A lysine on a helix of the enamine deaminase RidA, from Gammaproteobacteria, offers a binder two things to hold: a positively charged tip and a long hydrocarbon stem. Here an antibody Fv sits over that lysine and its neighbours. All structures and binding effects below are computational predictions, not laboratory measurements.

The target sequence is: MKKQKIYSGAPWEKTVSYCRAIRVGDHIFVSGTTSINESGEIIGIGDVYQQAKFIFNKIENVLHELDSSLEDIVRTRTFITDMNNFEGFSKAHGECFSGIDPAATCVEVSGFVDKNLLIEIEVDAIIM

The starting antibody is: VH: QVQLQQSGPDVVRPGVSVKISCKGSGYDFTFNAMHWVKQSHAKSLEWIGVIDNYNGNAKYNQKFKGKAAITVDKSSSTAYLELARLTSEDSAIYYCASSRFESEPEYWGQGTSVTVSS VL: DIVLTQSPATLSVTPGDSVSLSCRASQTIKKNLHWYQQKSHESPRLLIKYAKFRESGIPSRFSGSGSGTDFTLSINSVETEDFGMYFCQQSYDLPLTFGAGTKLELK

Co-folded model of the target and the binder:
């Protein structure tokens, strides 16, 4: 089966051997995504709602490059550093996926590569 | 279901300012962004700018800096475009348009005609 | 600023004809190209987003293609309600820009 990979150009992609997203047939897997922009800046410091909204925009752009859209997302997995941020995450997720209703997981983790990152999200999509 | 209702037409003299309103309903106003677009009688469309309805941060086309001010009132789900020091070149139809992310205006208001008459 | 050049400026057609409208960008915009229809005395209406994706409620006779600098809106079997102006718009870089439009009119 043909694999179509998207790379963001992030330095660690080569060193750790991973891609931004991979498409195999109609199935798309998007790597864990944070609110780091193209300049290496964290968007939405201290604000999980802003971080989540930025992440969803990044994911949508990647899906468009693979001839897909947010409507094809069937699974979200969310990792947050503090469950007190669940409300802000759930608001952003609810607003973004209204009418799409993917299978979803949200769990607490001890941290990410930068202490200002509050949330990381990965998604699976199936083109229909 | 998504509706963007703009304020009515204005006929004004040169040198004054006008403020156009755009009230959104039928969707989550604060998640979305609001664009403003000018359409002159030559039918050309010019993007004025966009505002993030959550945090009130606006980005402008450089051509309209100093001319246009974009603001939002989250509590009333209303965005505003203020145009300063009007000249005949500002006579046009002005549209608000919403988008989920600051990329493609998706739902458009009915337009507000501004006529600058000497 | 990214310039979008639409051609032709006018298309005169009979209902049932199939047509293609062109939009050319002054630099690559990848797939960040959107198409709008504007009928007389109406607001613009989004038809196609990201070059290929038809907006909900848009008839299947409308389709889009292209990437990079060259983009096409196709209308298969034009209907009388399709007459009006068609604009392309890019969202690759700020400021967002529109083409000058193509007028689709009855022959």

HC and LC mark the antibody's heavy and light chains, and residues without either prefix belong to the target. Numbering runs sequentially along each chain, with no antibody scheme applied.

The lysine is K53, and it forms a salt bridge with HC D52. The HC loops cover the helices around it, while the LC loops lie near H64, D67 and S68. Each variant carries one new mutation and is compared with the working design, the best one so far.

HC E106, in CDR-H3, has no steady contact with the target. Is binding diminished in the HC E106→T variant? No, it is predicted to be enhanced, and the mutation is kept. The threonine makes no lasting contact either, although HC F31 now also rests against A92. Shedding a negative charge near an acidic surface might help, but the contacts offer no clear explanation.

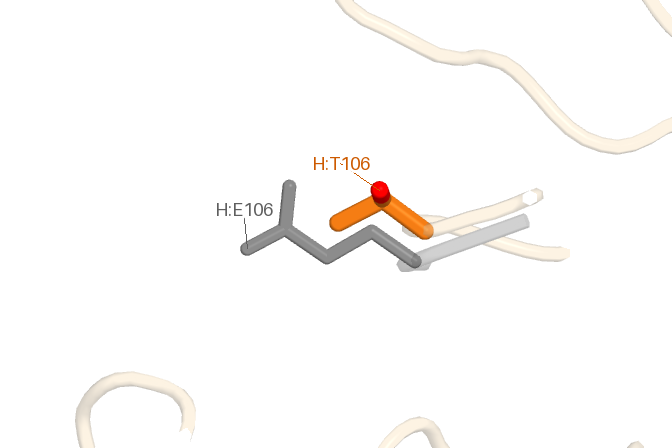
HC E106→T, with the old side chain in gray and the new one in orange; target residues, blue in these close-ups, are too distant to appear. In every panel, a dashed line is a polar contact in that particular model; the text goes by what most predictions agree on, which may be fewer bonds.

HC F101, also in CDR-H3, lies against F56, N57 and E60. Is binding preserved in the HC F101→R variant? No, the prediction is a large reduction. The antibody no longer settles into a reliable position. Arginine could in principle pair with E60, but that apparently cannot replace a hydrophobic ring beside F56.

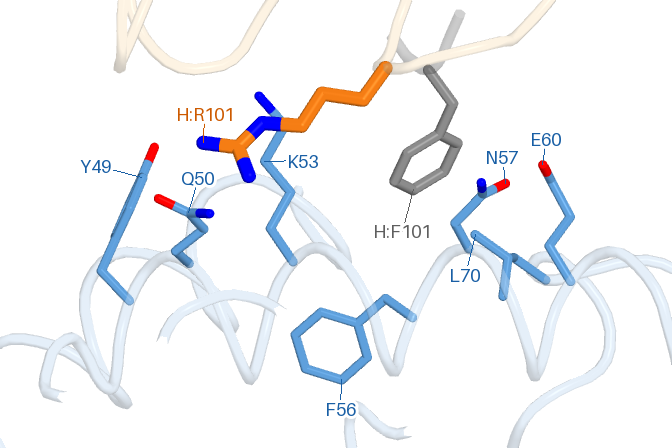
HC F101→R, laid onto the earlier design's pose, with target K53, F56, N57 and E60.

Next door, HC R100 only grazes C96 in the working design. Does HC R100→K weaken or strengthen binding? It strengthens predicted binding, and joins HC T106 in the working design. The lysine donates a hydrogen bond to the backbone of C96, as the arginine did in the starting model. Both are positive, so the advantage may lie in how lysine's slimmer tip fits this spot.

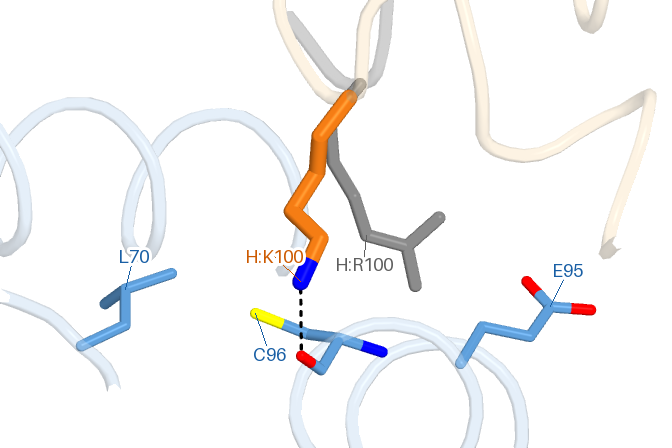
HC R100→K with target L70, E95 and C96.

HC F31, in CDR-H1, nestles among K53, A92, E95 and C96, and makes a backbone hydrogen bond to K53. Is HC F31→Y good or bad for binding? Bad, by a wide computed margin. No dependable pose emerges. Tyrosine adds only a hydroxyl, which suggests that the ring's surroundings have little room or no good partner for a polar group.

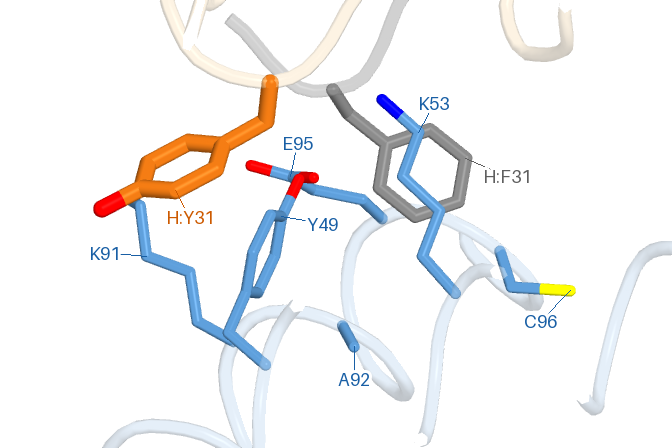
HC F31→Y with target K53, A92, E95 and C96.

The same phenylalanine has acidic E95 among its contacts. Does HC F31→R hurt or help? It is predicted to hurt badly, and the model cannot place the antibody with confidence. A flexible, charged chain is probably a poor substitute for a flat ring against A92 and C96, even with an opposite charge nearby.

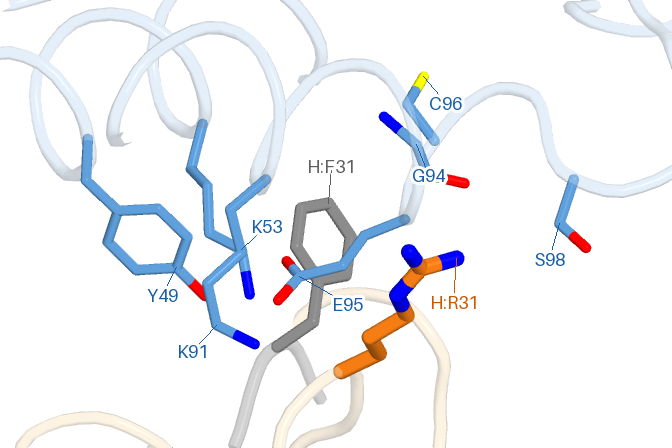
HC F31→R with target K53, E95 and C96.

Back in CDR-H3, HC K100 holds its hydrogen bond to the C96 backbone. Does the antibody attach better after HC K100→F? No, it is expected to attach far less well. The pose becomes uncertain. Phenylalanine has neither a side-chain donor nor a positive charge, and its rigid bulk may also be hard to accommodate.

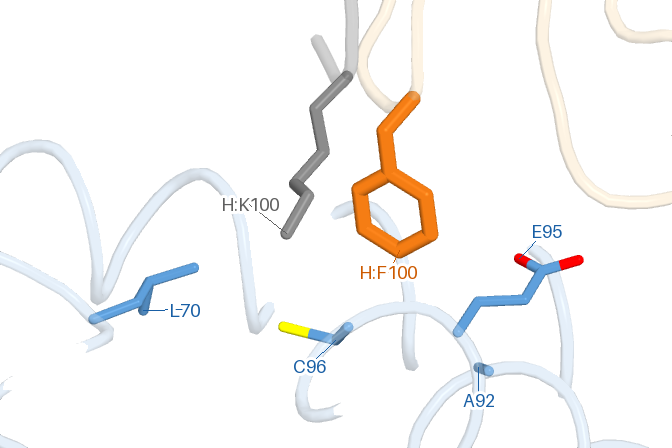
HC K100→F with target L70, A92, E95 and C96.

In CDR-H2, HC Y54 hydrogen-bonds to D47 and leans on both D47 and Y49. Is binding diminished in the HC Y54→R variant? Yes, predicted binding falls sharply. The arginine forms a salt bridge with D47 and still touches Y49, so the contacts look respectable. A likely reading is that an exposed charge pair, competing with water, is worth less than the tyrosine's particular fit.

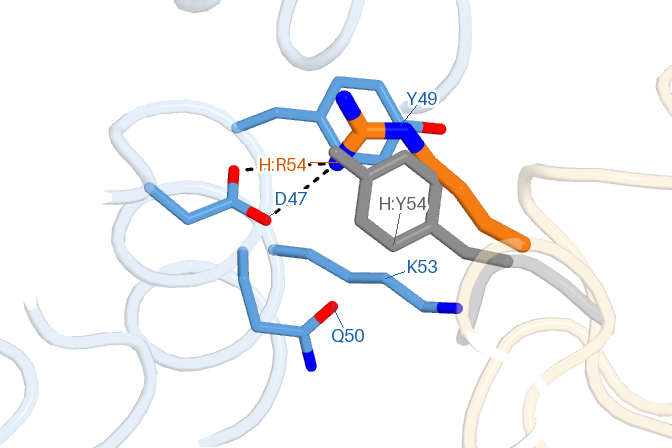
HC Y54→R with target D47, Y49, Q50 and K53.

That tyrosine meets D47 and Y49 with a ring and a hydroxyl. Is binding preserved in the HC Y54→F variant? No, it is greatly reduced in the model. The ring stays against both residues, and HC F31 even picks up Y49, but the hydrogen bond to D47 is gone. Together with the arginine result, this implies that the site wants ring and hydroxyl together.

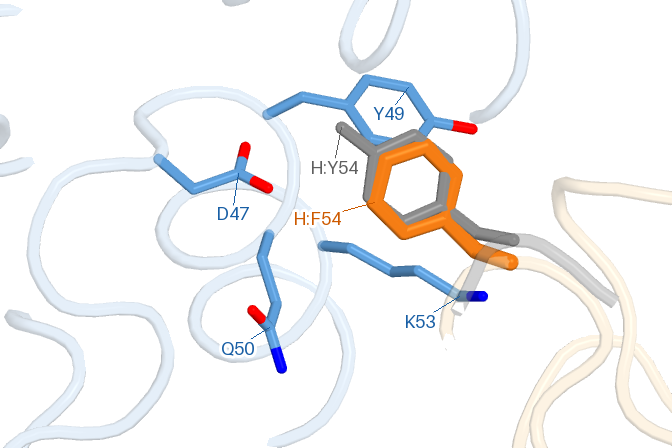
HC Y54→F with target D47, Y49, Q50 and K53.

HC D28, in CDR-H1, sits against E95, placing two negative charges close together. Does HC D28→F weaken or strengthen binding? Computed binding strengthens, and the working design takes this mutation alongside HC K100 and HC T106. The ring lies on E95 and S98, and elsewhere LC K31 gains a hydrogen bond to the E65 backbone. Relief of repulsion and added packing could both contribute, and this variant cannot separate them.

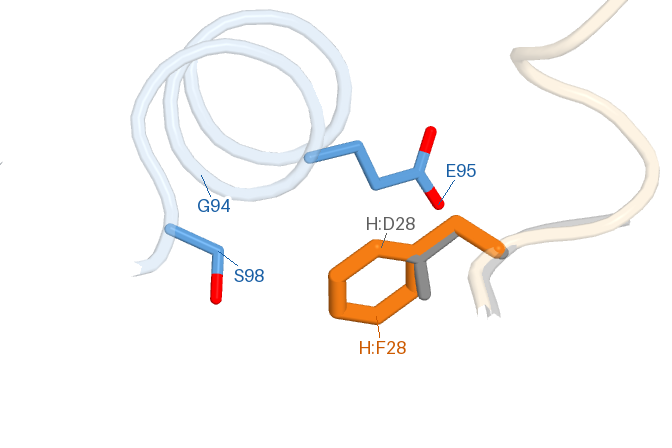
HC D28→F with target G94, E95 and S98.

In the updated design, HC F101 touches K53 as well as F56, N57 and E60. Is HC F101→D good or bad for binding? Very bad, the prediction says, and it yields no trustworthy pose. Aspartate might be attracted to K53, but it gives up the ring's surface and would bring a negative charge near E60.

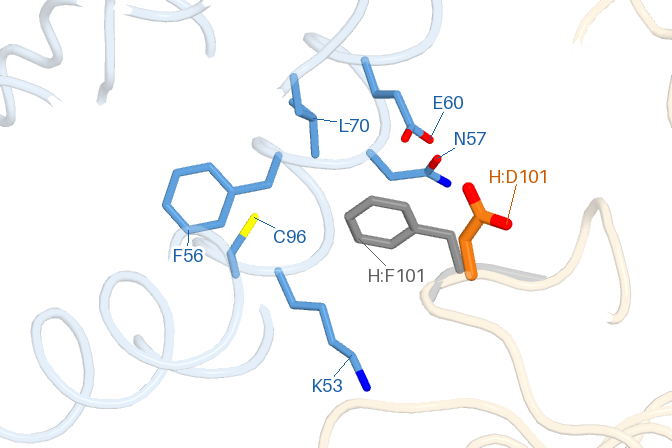
HC F101→D, laid onto the earlier design's pose, with target K53, F56, N57 and E60.

HC F101 has those same neighbours when arginine is revisited on this newer background. Does HC F101→R hurt or help here? Predicted binding again suffers heavily, and the placement is unresolved. With both charges faring poorly, the simplest inference is that this stretch of helix needs nonpolar coverage.

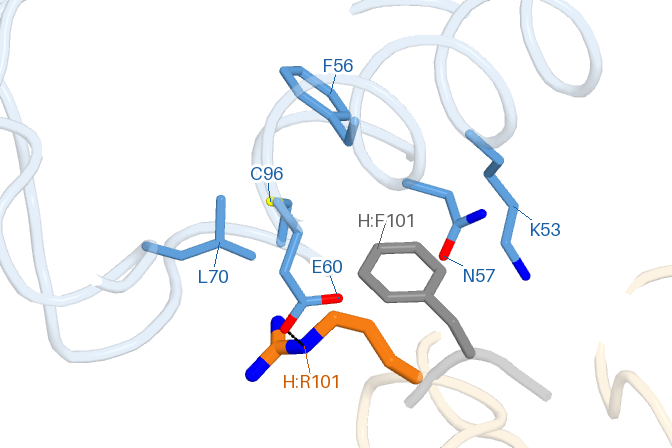
HC F101→R with target K53, F56, N57 and E60.

On the other chain, LC F53 in CDR-L2 rests on D67 and S68. Does the antibody attach better after LC F53→M? No, it is modelled to attach about as before, so the phenylalanine stays. Methionine shifts onto S68 and S69, HC F101 gains contact with L70, and LC K30 loses a salt bridge to E65. This polar loop seems not to require an aromatic partner.

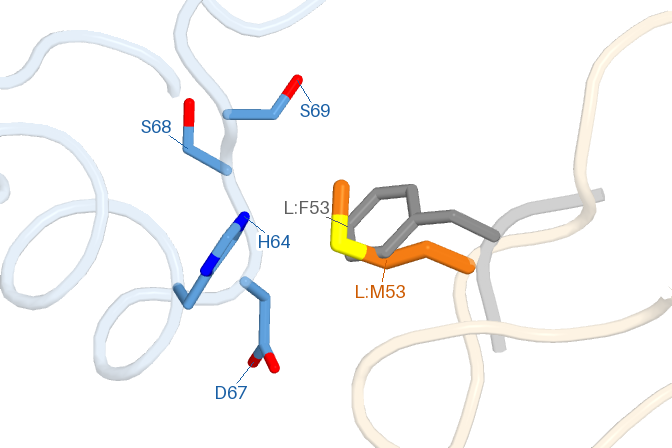
LC F53→M with target H64, D67, S68 and S69.

HC F31 still lies among K53, A92, E95 and C96. Is binding diminished in the HC F31→D variant? Yes, the computed loss is large, and no convincing pose is found. Aspartate is too short to cover the same surface and would share E95's charge, either of which could outweigh any attraction to K53.

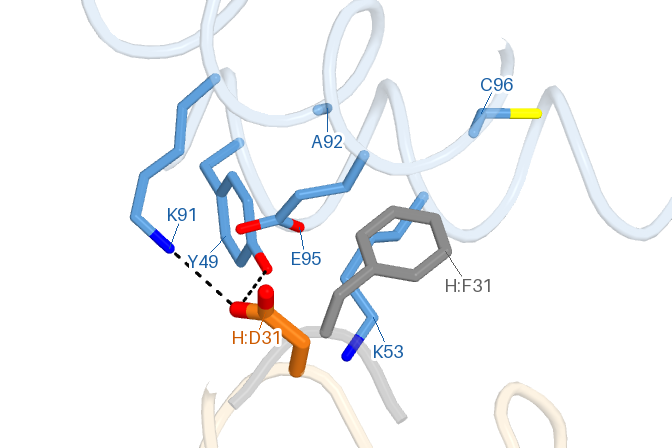
HC F31→D with target K53, A92, E95 and C96.

LC K30, in CDR-L1, forms a salt bridge with E65 in the working design. Is binding preserved in the LC K30→T variant? Yes, it is essentially preserved in the prediction, and with no gain the lysine remains. Threonine has no steady contact with the target. The bridge therefore appears to add little, consistent with its loss in the methionine variant.

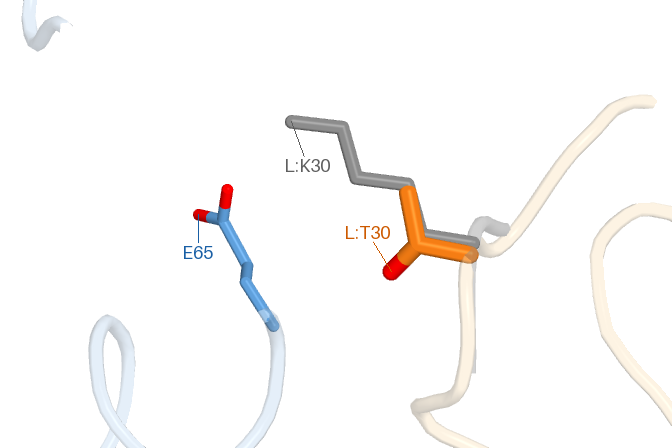
LC K30→T with target E65.

HC F31, still against K53, A92, E95 and C96, now has HC F28 nearby in its loop. On this background, does HC F31→Y weaken or strengthen binding? It markedly weakens predicted binding. This time there is a pose, and the tyrosine keeps the phenylalanine's contacts, including the backbone hydrogen bond. HC F101 gains L70, while LC K31 loses its bond to the E65 backbone. These small shifts do not explain so large a drop, though an awkwardly placed hydroxyl remains plausible.

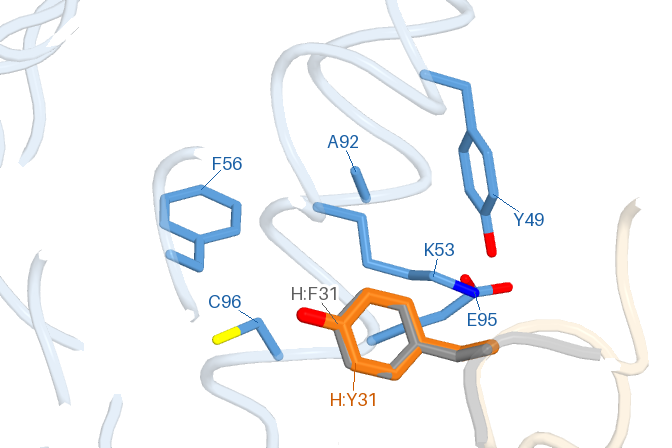
HC F31→Y with target Y49, K53, A92, E95 and C96.

The best design overall carries HC D28→F, HC R100→K and HC E106→T. It is predicted to bind far better than the start, with a confidently modelled interface.

Its sequence is: VH: QVQLQQSGPDVVRPGVSVKISCKGSGYFFTFNAMHWVKQSHAKSLEWIGVIDNYNGNAKYNQKFKGKAAITVDKSSSTAYLELARLTSEDSAIYYCASSKFESEPTYWGQGTSVTVSS VL: DIVLTQSPATLSVTPGDSVSLSCRASQTIKKNLHWYQQKSHESPRLLIKYAKFRESGIPSRFSGSGSGTDFTLSINSVETEDFGMYFCQQSYDLPLTFGAGTKLELK

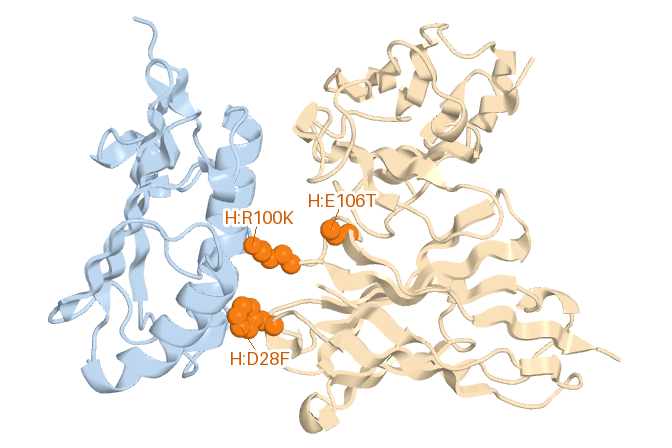
The final complex, with the target in pale blue, the antibody in pale orange and the side chains that differ from the start as orange spheres.

For this target, the predictions favor an interface carried by HC aromatics: phenylalanine at HC 31 against K53, A92, E95 and C96, phenylalanine at HC 101 along F56, N57 and E60, and tyrosine at HC 54 to cover Y49 and hydrogen-bond to D47. They also favor lysine at HC 100 for the C96 backbone, phenylalanine over aspartate at HC 28 beside E95, and threonine over glutamate at HC 106. LC 30 and LC 53 look more forgiving. The salt bridges from HC D52 to K53, and from LC K31 and LC K52 to D67, persist but are untested.

The changes to avoid, on these predictions, are putting a ring at HC 100, trading any of the three core aromatics for a charge, and treating phenylalanine and tyrosine as interchangeable. The hydroxyl that is favored at HC 54 is disfavored at HC 31.